# Walking a nanobody across the active face of a diguanylate cyclase

The target is a diguanylate cyclase from Candidatus Thiodiazotropha endolucinida, an enzyme of the family that makes the bacterial messenger cyclic di-GMP. The binder is a nanobody, a single antibody domain that usually meets its target through three loops, CDR1 to CDR3. Residues are numbered sequentially along each chain shown.

The site mixes two kinds of surface. Target helices supply basic residues (R36, R37, K68, K166, K169), acidic ones (D172, D173) and nonpolar or aromatic ones (F39, I40, Y165, I168, L175, Y176). Neighbouring strands add I61, Y104, E108 and I110, with G105 and G106 close by.

Both the structures and the verdicts here come from computation; nothing has been measured, and whether any design really binds is unknown.

Target sequence: MIGITLITSLSQRLSASYKKMHQQSIIDALTGIPNRRHFIDRLLAEYRRASRNSTALTLMICDIDYFKLYNDSLGHLEGDECLVKVAKTIHSSLQRGGDLCARYGGEEFIIILPNTDLNGGEKVARRIKQDIAALAIPHPNSPVGEHLTLSIGVATEAHDYPSQYKLIKRADDALYRSKQLGRNRIEIDAHDHSVSASSEIVVLQDKINQPG

Starting nanobody: QVQLVESGGGLVQTGGSLRLSCAASGRTSSLGAMGWFRQAPGKEREFVSSINSIDGSTFYANSVKGRFTISRDNAKNTVYLQMNSLKAEDTAVYYCAADRFPGLRLRSPDRADYWGQGTQVTVSS

Predicted complex (target, then binder):
């Protein structure tokens, strides 16, 4: 009896310890959403699936505008609370069970949208930006406005699948362009949208919508 | 386990040039972007430049664009930073950094997985 009770207790403790270690390895402790490691593993799996099935895969990278300034102005505890609110809001903006939002680090969030083309990705990005704006989180020292905003880069793989790393790079380049164009905006990688007489035809979305 | 060792720092006059090197050793087979950050006294570590291992694309902080050039020797697992037209505001400890995930631009300290110990660059007027 004592030996059976001891074995059962040890088994329960080992199971609980294993579950805790697993969650620490794939979940961001602050925000409770997937972490960088979870994102990397999931992207590889989804990219391989999209390649096998010839389906569209959209990736988004979001960055909180001027978050260092937010922390410097309001303190680290307010910054952590802000990160939690933003993470929960982005998660709530994703409606499908196969979608993933992960915190990559600091104030950066990456979203995987399986079976989602460029138009679908743009719609989700706009919803995220609107839902964050609706939070109306004050950002008193922000150069871009009175409330907290996001910059978002979007890229889609739909025609060939050379590398998941190239997909990530295209989304990150779009995010960088968003920051260069004034932040608080969505930029979309316009790769290979036209098959007209030249493969060098450039999609001019940012030129069409660019102020000044 | 990856180790990054910087070299090439020193004292130089305004307008001068220096070339920094960062040699990576250890388990380097899956290194992604490599790059440079710098930290002036009393300031936080800031991004300078990076180079992506996938396609060799380069990225620069606005404050160094046009003056600094990053390059990579894949055979030696070494990254170089050619610093021209140096200014007093370039004075800092320069740190080499690398990440383990190819594709993402190494543009913030939070993305770096490995750091060197730093090399001092001093620009005197």
């Amino acid at each position: 009896m004592i030996g059976i009770t001891l074995i059962t207790s040890l088994s329960q403790r080992l199971s609980a310890s294993y579950k805790k270690m697993h969650q620490q390895s794939i979940i961001d402790a602050l925000t409770g959403i997937p972490n960088r490691r979870h994102f990397i593993d999931r992207l590889l799996a989804e990219y391989r699936r999209a390649s096998r099935n010839s389906t569209a895969l959209t990736l988004m990278i979001c960055d909180i505008d001027y978050f260092k300034l937010y922390n410097d102005s309001l303190g680290h505890l307010e910054g952590d609370e802000c990160l939690v609110k933003v993470a929960k809001t982005i998660h709530s903006s994703l409606q499908r069970g196969g979608d993933l939002c992960a915190r990559y680090g600091g104030e950066e969030f990456i979203i995987i949208l399986p079976n989602t083309d460029l138009n679908g990705g743009e719609k989700v990005a706009r919803r995220i930006k609107q839902d964050i704006a609706a939070l109306a989180i004050p950002h008193p020292n922000s150069p871009v406005g009175e409330h907290l905003t996001l910059s978002i880069g979007v890229a889609t793989e739909a025609h060939d699948y050379p590398s998941q790393y190239k997909l990530i790079k295209r989304a990150d380049d779009a995010l960088y362009r968003s920051k260069q164009l004034g932040r608080n905006r969505i930029e979309i990688d316009a790769h290979d949208h036209s098959v007209s007489a030249s493969s060098e035809i450039v999609v001019l979305q940012d030129k069409i919508n660019q102020p000044g | 386990q990856v180790q990054l060792v910087e070299s090439g720092g020193g004292l130089v006059q305004t307008g001068g040039s220096l070339r920094l090197s960062c040699a990576a050793s250890g388990r380097t087979s899956s290194l992604g972007a490599m790059g440079w950050f710098r930290q002036a006294p009393g300031k936080e570590r800031e991004f300078v430049s990076s180079i992506n291992s996938i396609d060799g694309s380069t990225f620069y902080a606005n404050s160094v664009k046009g003056r600094f050039t990053i390059s990579r020797d894949n055979a030696k697992n070494t990254v170089y930073l050619q610093m021209n037209s140096l200014k007093a505001e370039d004075t800092a400890v320069y740190y080499c950094a690398a990440d383990r995930f190819p594709g993402l631009r190494l543009r913030s300290p939070d993305r770096a997985d490995y750091w060197g110990q730093g090399t001092q660059v001093t620009v005197s007027s």

In the starting model, CDR3 does most of the work. Binder F101 and L104 rest on nonpolar target residues, while R105 and R111 pair with acidic ones. CDR2 adds I54 against Y165 and K166, and D55 in a salt bridge with K169. Framework residue E44 pairs with K68. This design is the first template.

## R111G and D113N

Both changes fall late in CDR3. In the template, R111 forms salt bridges with target E108 and D172, lies against Y104, and makes a backbone hydrogen bond to R36. D113 forms a salt bridge with R36. Glycine removes the first side chain; asparagine removes the second one's charge.

The modelled interface deteriorates sharply, and the template stays. The variant has no settled predicted placement, so new contacts cannot be read. Lost charge pairing is a plausible cause, but the two changes are not separated.

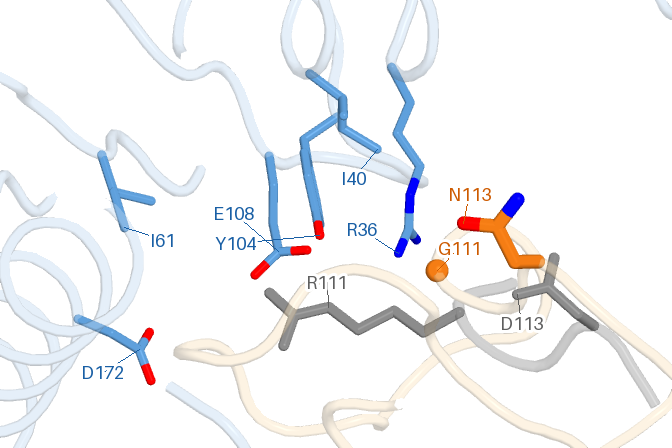
R111G and D113N beside target residues R36, I40, I61, Y104, E108 and D172, with the old side chains gray, the new ones orange and the target blue. Here and below, any dashes link polar atoms that lie close in one sampled model; some don't hold up in repeat predictions, and the text doesn't count them.

## L104S and R111Q

L104, in mid-CDR3, touches target Y104, I168 and D172. Serine is smaller and polar. R111 changes again, this time to glutamine, which is polar but uncharged.

There is a large predicted loss, so the template is kept. Again the model finds no dependable pose. Serine gives up nonpolar surface and glutamine gives up charge; either could contribute.

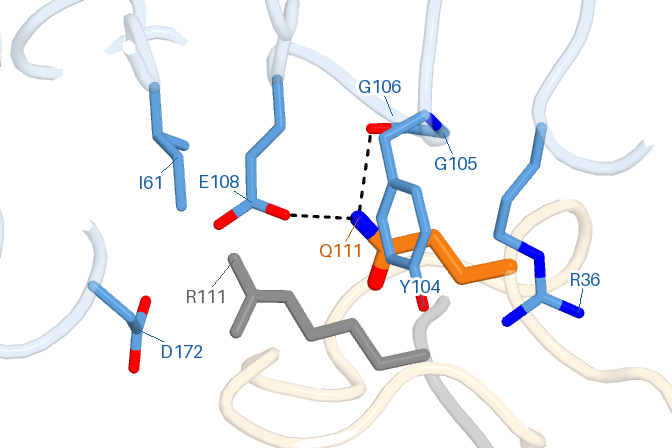
R111Q near target residues R36, I61, Y104, G105, G106, E108 and D172.

## D110Q and D113W

D110 sits in CDR3 close to target E107, a residue of like charge. D113 holds its salt bridge with target R36. Glutamine neutralizes the first position, and tryptophan puts a large aromatic group at the second.

Predicted affinity increases greatly, and this variant becomes the template. Q110 now lies against target G105 and G106 and makes a backbone hydrogen bond to R36. W113 covers R36 and I40 and hydrogen-bonds to Y104. Elsewhere, I54 reaches K169, D99 hydrogen-bonds to Y104, and the backbone of A112 bonds to R36. Relief of like charge and added aromatic surface probably both help, though their shares are unknown.

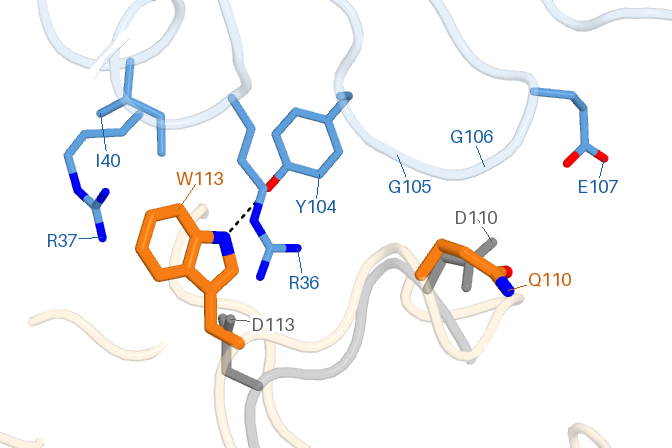
D110Q and D113W near target residues R36, R37, I40, Y104, G105, G106 and E107.

## I54V and L104N

I54, in CDR2, rests on target Y165 and K169; valine is a slightly smaller nonpolar replacement. L104 still touches Y104, I168 and D172, and asparagine makes that position polar.

The modelled interface deteriorates badly, leaving the template in place. No reliable pose emerges. A polar side chain beside I168 is a likely problem, but the valine change cannot be cleared of blame.

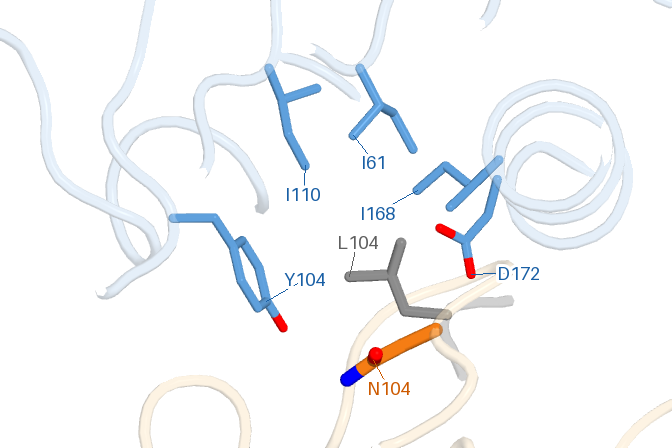
L104N, laid onto the earlier design's pose, near target residues I61, Y104, I110, I168 and D172.

## R107K

R107, in CDR3, forms salt bridges with target D63 and E108 but also lies near K179, which shares its positive charge. Lysine keeps the charge on a different side chain.

Predicted affinity is essentially unchanged, and the template is not replaced. K107 holds no steady contact with the target. The modelled interface therefore seems not to depend much on this residue's salt bridges.

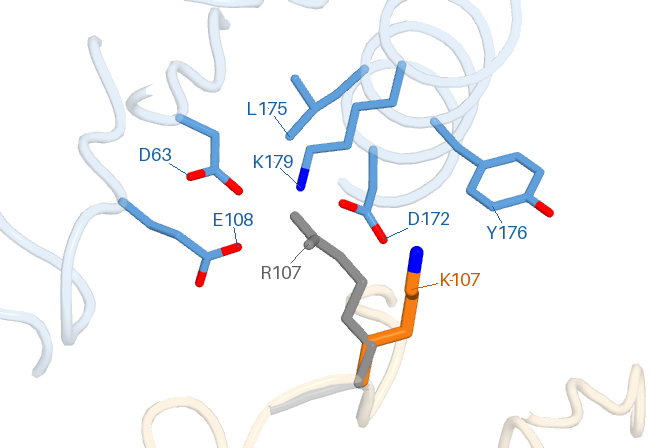
R107K near target residues D63, E108, D172, L175, Y176 and K179.

## D55N

D55, in CDR2, lies against target K169 and forms a salt bridge with it. Asparagine is similar in size but carries no charge.

This single change brings a large predicted loss, so D55 remains in the template. The predicted placement is no longer dependable. Because nothing else changes, the result points to the negative charge opposite K169 as important.

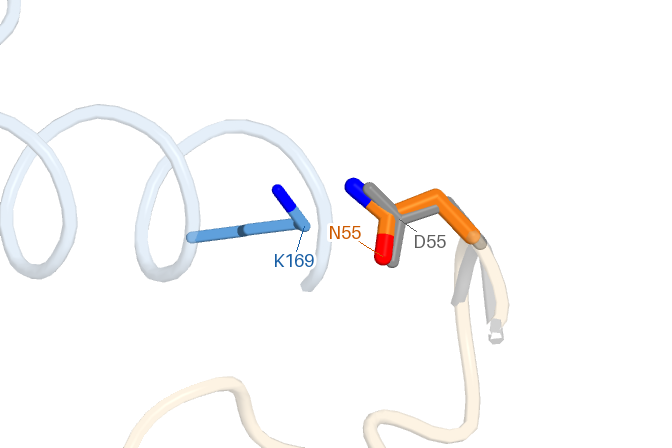
D55N, laid onto the earlier design's pose, near target residue K169.

## L104F

L104 is tested alone here. In the template it touches target Y104, I168 and D172; phenylalanine is larger, aromatic and still nonpolar.

The modelled interface improves, and the variant becomes the template. F104 reaches F39, I61, Y104, I110 and I168, and I54 regains contact with K166. There are costs: D99 loses its hydrogen bond to Y104, and F101 loses contact with F39 and L43. The broader nonpolar contact likely outweighs them.

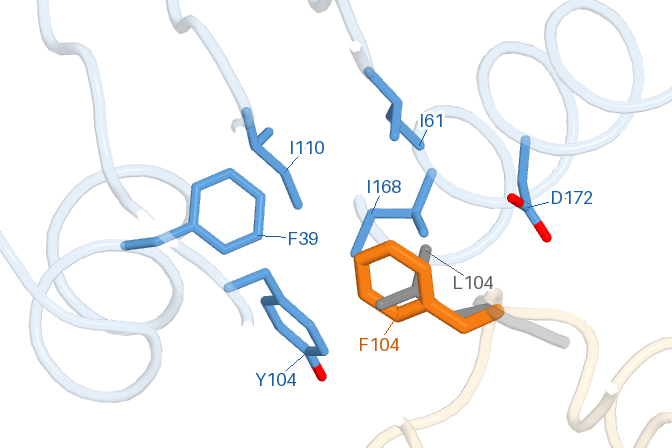
L104F near target residues F39, I61, Y104, I110, I168 and D172.

## N52G and I54M

Both changes are in CDR2. N52 only grazes target K169, whereas I54 lies against Y165, K166 and K169. Glycine removes the first side chain; methionine is a longer, more flexible nonpolar replacement for the second.

There is a predicted gain, and the pair is carried forward. G52 has no steady contact, M54 keeps all three of isoleucine's neighbours, and W113 additionally touches R37. The contacts barely change, so they do not explain much of the gain or show which change matters.

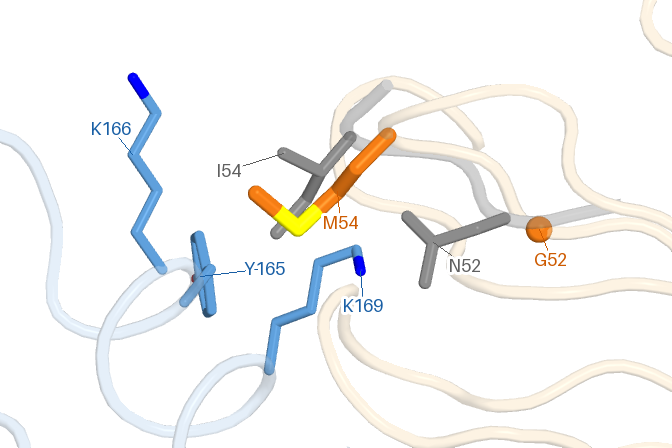
N52G and I54M near target residues Y165, K166 and K169.

## P102N and F104Q

P102, in CDR3, rests on target Y165. F104 touches I61, Y104, I110 and I168. Both replacements are polar and uncharged.

Predicted affinity decreases greatly, and the template holds. The model has no trustworthy pose to offer. Placing glutamine among isoleucines is a likely fault, although the loss of proline may add to it.

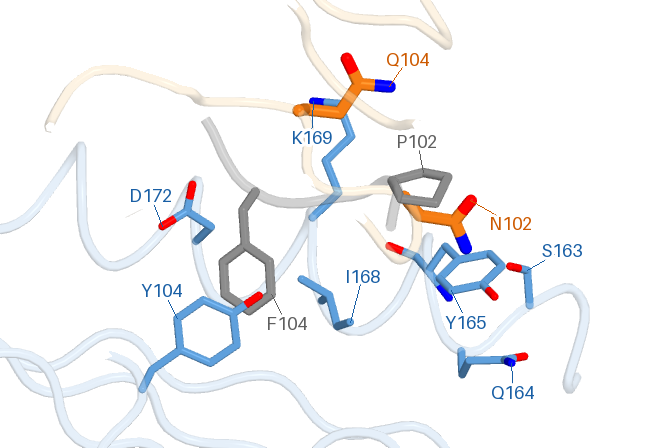
P102N and F104Q, laid onto the earlier design's pose, near target residues Y104, S163, Q164, Y165, I168, K169 and D172.

## P102R and Q110N

P102 again starts against target Y165, and arginine makes it long and positively charged. Q110 touches G105 and G106 and makes its backbone hydrogen bond to R36; asparagine is the shorter relative of glutamine.

The modelled interface is much worse, so neither change is kept. The variant's pose is unsettled. Arginine gives up proline's compact nonpolar surface, and asparagine has less reach, but the pair leaves their effects tangled.

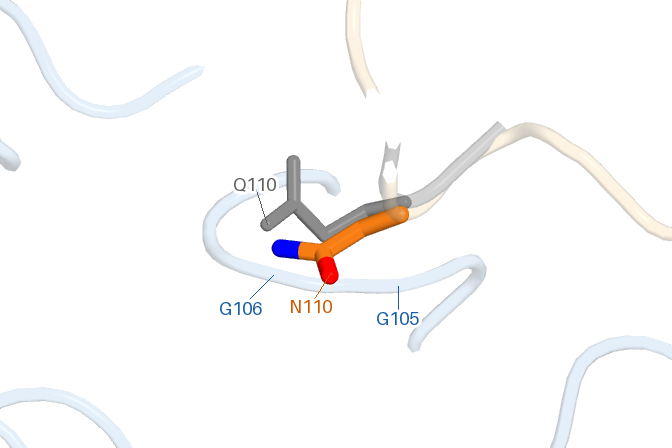
Q110N, laid onto the earlier design's pose, near target residues G105 and G106.

## F101I and R111Y

F101, in CDR3, rests on target I40 and Y165; isoleucine is nonpolar but not aromatic. R111 lies against E108 and forms salt bridges with E108 and D172; tyrosine swaps the charge for an aromatic ring.

A large predicted loss follows, and the template stands. This time the pose can be read. I101 keeps both neighbours, while Y111 touches Y104 and E108, hydrogen-bonds to E108, and makes a backbone hydrogen bond to R36. New salt bridges join D99 to R36, and both R105 and R107 to D172. However, A112 loses its backbone bond to R36, and W113 its hydrogen bond to Y104. Loss of arginine's charge may matter, but the contacts alone do not account for so large a drop.

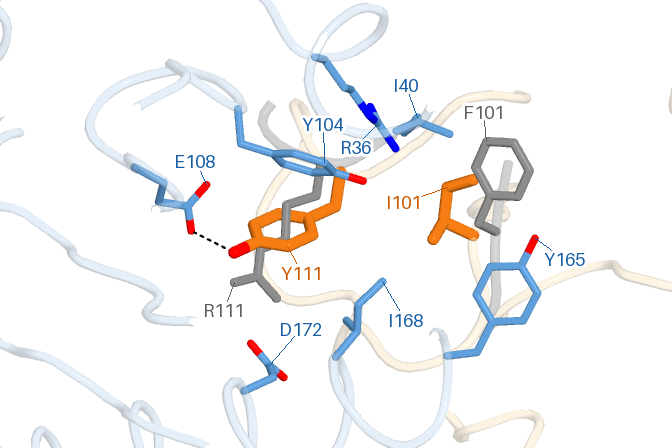
F101I and R111Y near target residues R36, I40, Y104, E108, Y165, I168 and D172.

## D55G and F101T

D55 holds its salt bridge with target K169, and glycine removes the side chain entirely. F101 rests on I40 and Y165, and threonine is smaller and more polar.

The modelled interface deteriorates severely; the template is retained. No firm placement is predicted. Losing the charge at 55 fits the result of D55N, while the effect of F101T remains unisolated.

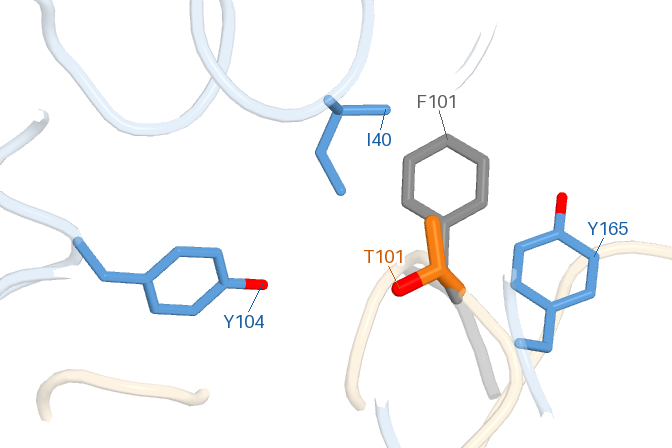
F101T, laid onto the earlier design's pose, near target residues I40, Y104 and Y165.

## F104H

F104 sits among target I61, Y104, I110 and I168. Histidine keeps an aromatic ring but is more polar.

This lone change causes a large predicted loss, and F104 stays. The pose becomes unreliable. An aromatic ring is apparently not enough here; the nonpolar surroundings seem to call for a nonpolar side chain.

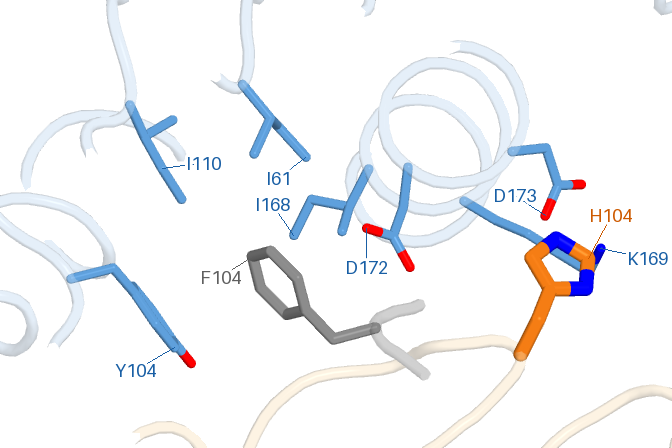
F104H, laid onto the earlier design's pose, near target residues I61, Y104, I110, I168, K169, D172 and D173.

## D55E and D99I

D55 pairs with target K169; glutamate keeps the negative charge on a longer side chain. D99, in CDR3, just brushes Y104, and isoleucine replaces its charge with nonpolar surface.

Predicted affinity increases, and this variant becomes the template. E55 preserves the salt bridge and contact with K169, I99 still only brushes Y104, and W113 regains I40. Retaining the charge at 55 suits K169, but the contacts do not reveal the source of the gain.

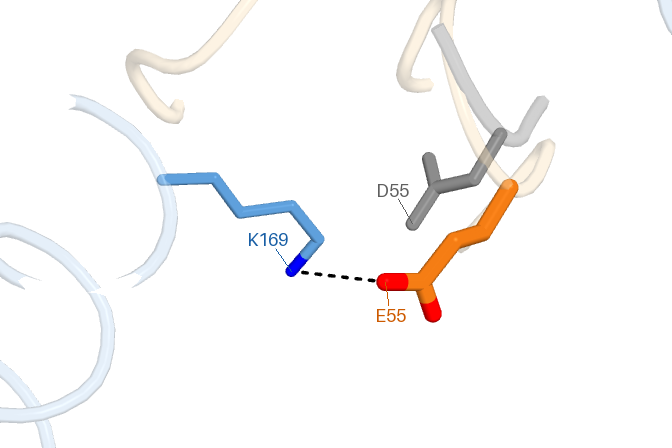
D55E near target residue K169.

## S29T

S29 lies in CDR1 and has no steady contact with the target. Threonine adds a little bulk while remaining polar.

The prediction hardly moves, and the template is unchanged. T29 also lacks steady contact, which fits a position outside the modelled interface.

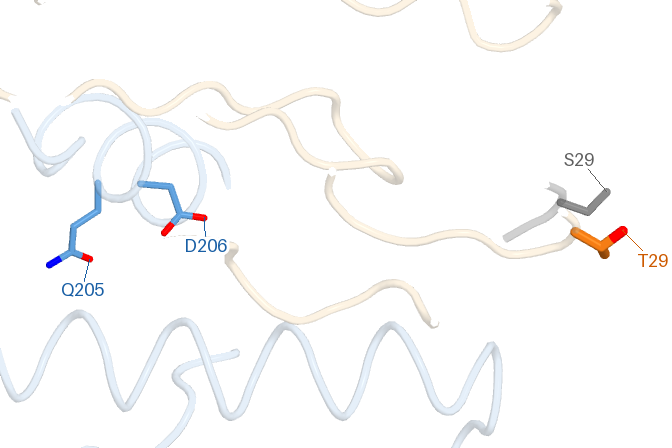
S29T with target residues Q205 and D206.

## The best design

The overall best is the template carrying D110Q, D113W, L104F, N52G, I54M, D55E and D99I. It is predicted to be far better than the starting nanobody, with a confidently modelled interface.

Best design: QVQLVESGGGLVQTGGSLRLSCAASGRTSSLGAMGWFRQAPGKEREFVSSIGSMEGSTFYANSVKGRFTISRDNAKNTVYLQMNSLKAEDTAVYYCAAIRFPGFRLRSPQRAWYWGQGTQVTVSS

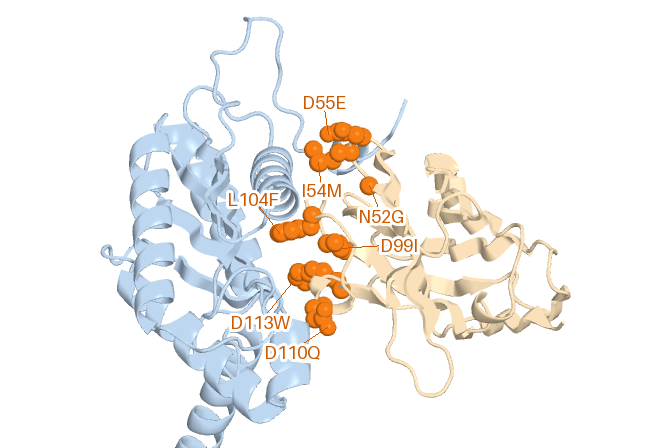
The whole complex, with the target pale blue, the binder pale orange, and side chains that differ from the start shown as orange spheres.

## What this target wants from a binder

The predictions favor a nonpolar anchor in mid-CDR3, ringed by charges that match the target. Position 104 is the clearest case: phenylalanine improves on leucine among target F39, I61, Y104, I110 and I168, while histidine alone fails. Serine, asparagine and glutamine also fare badly there, though always with a second change.

Position 55 needs a negative charge facing K169. Asparagine alone is costly, glycine fails in a pair, and glutamate is tolerated within an improved pair. At position 54, a nonpolar side chain suits Y165 and the nonpolar parts of K166 and K169; methionine appears in a gain, but its own effect is unproven.

At position 111, arginine is the safest choice beside E108 and D172. Glycine, glutamine and tyrosine all accompany large losses, each with a partner change. Tryptophan at 113 and glutamine at 110 arrive together in a large gain, so that pairing is better supported than either residue alone. Keeping F101 and P102 against Y165 is also prudent, since every variant that replaces them fares much worse, again never in isolation.

R105, which bonds with D172 and D173, and E44, which pairs with K68, are never changed; their value is inferred only from their contacts. Positions 107 and 29 appear more forgiving of the conservative changes tried. Above all, the predictions advise against polar side chains in the nonpolar pocket around 104 and against losing the negative charge opposite K169.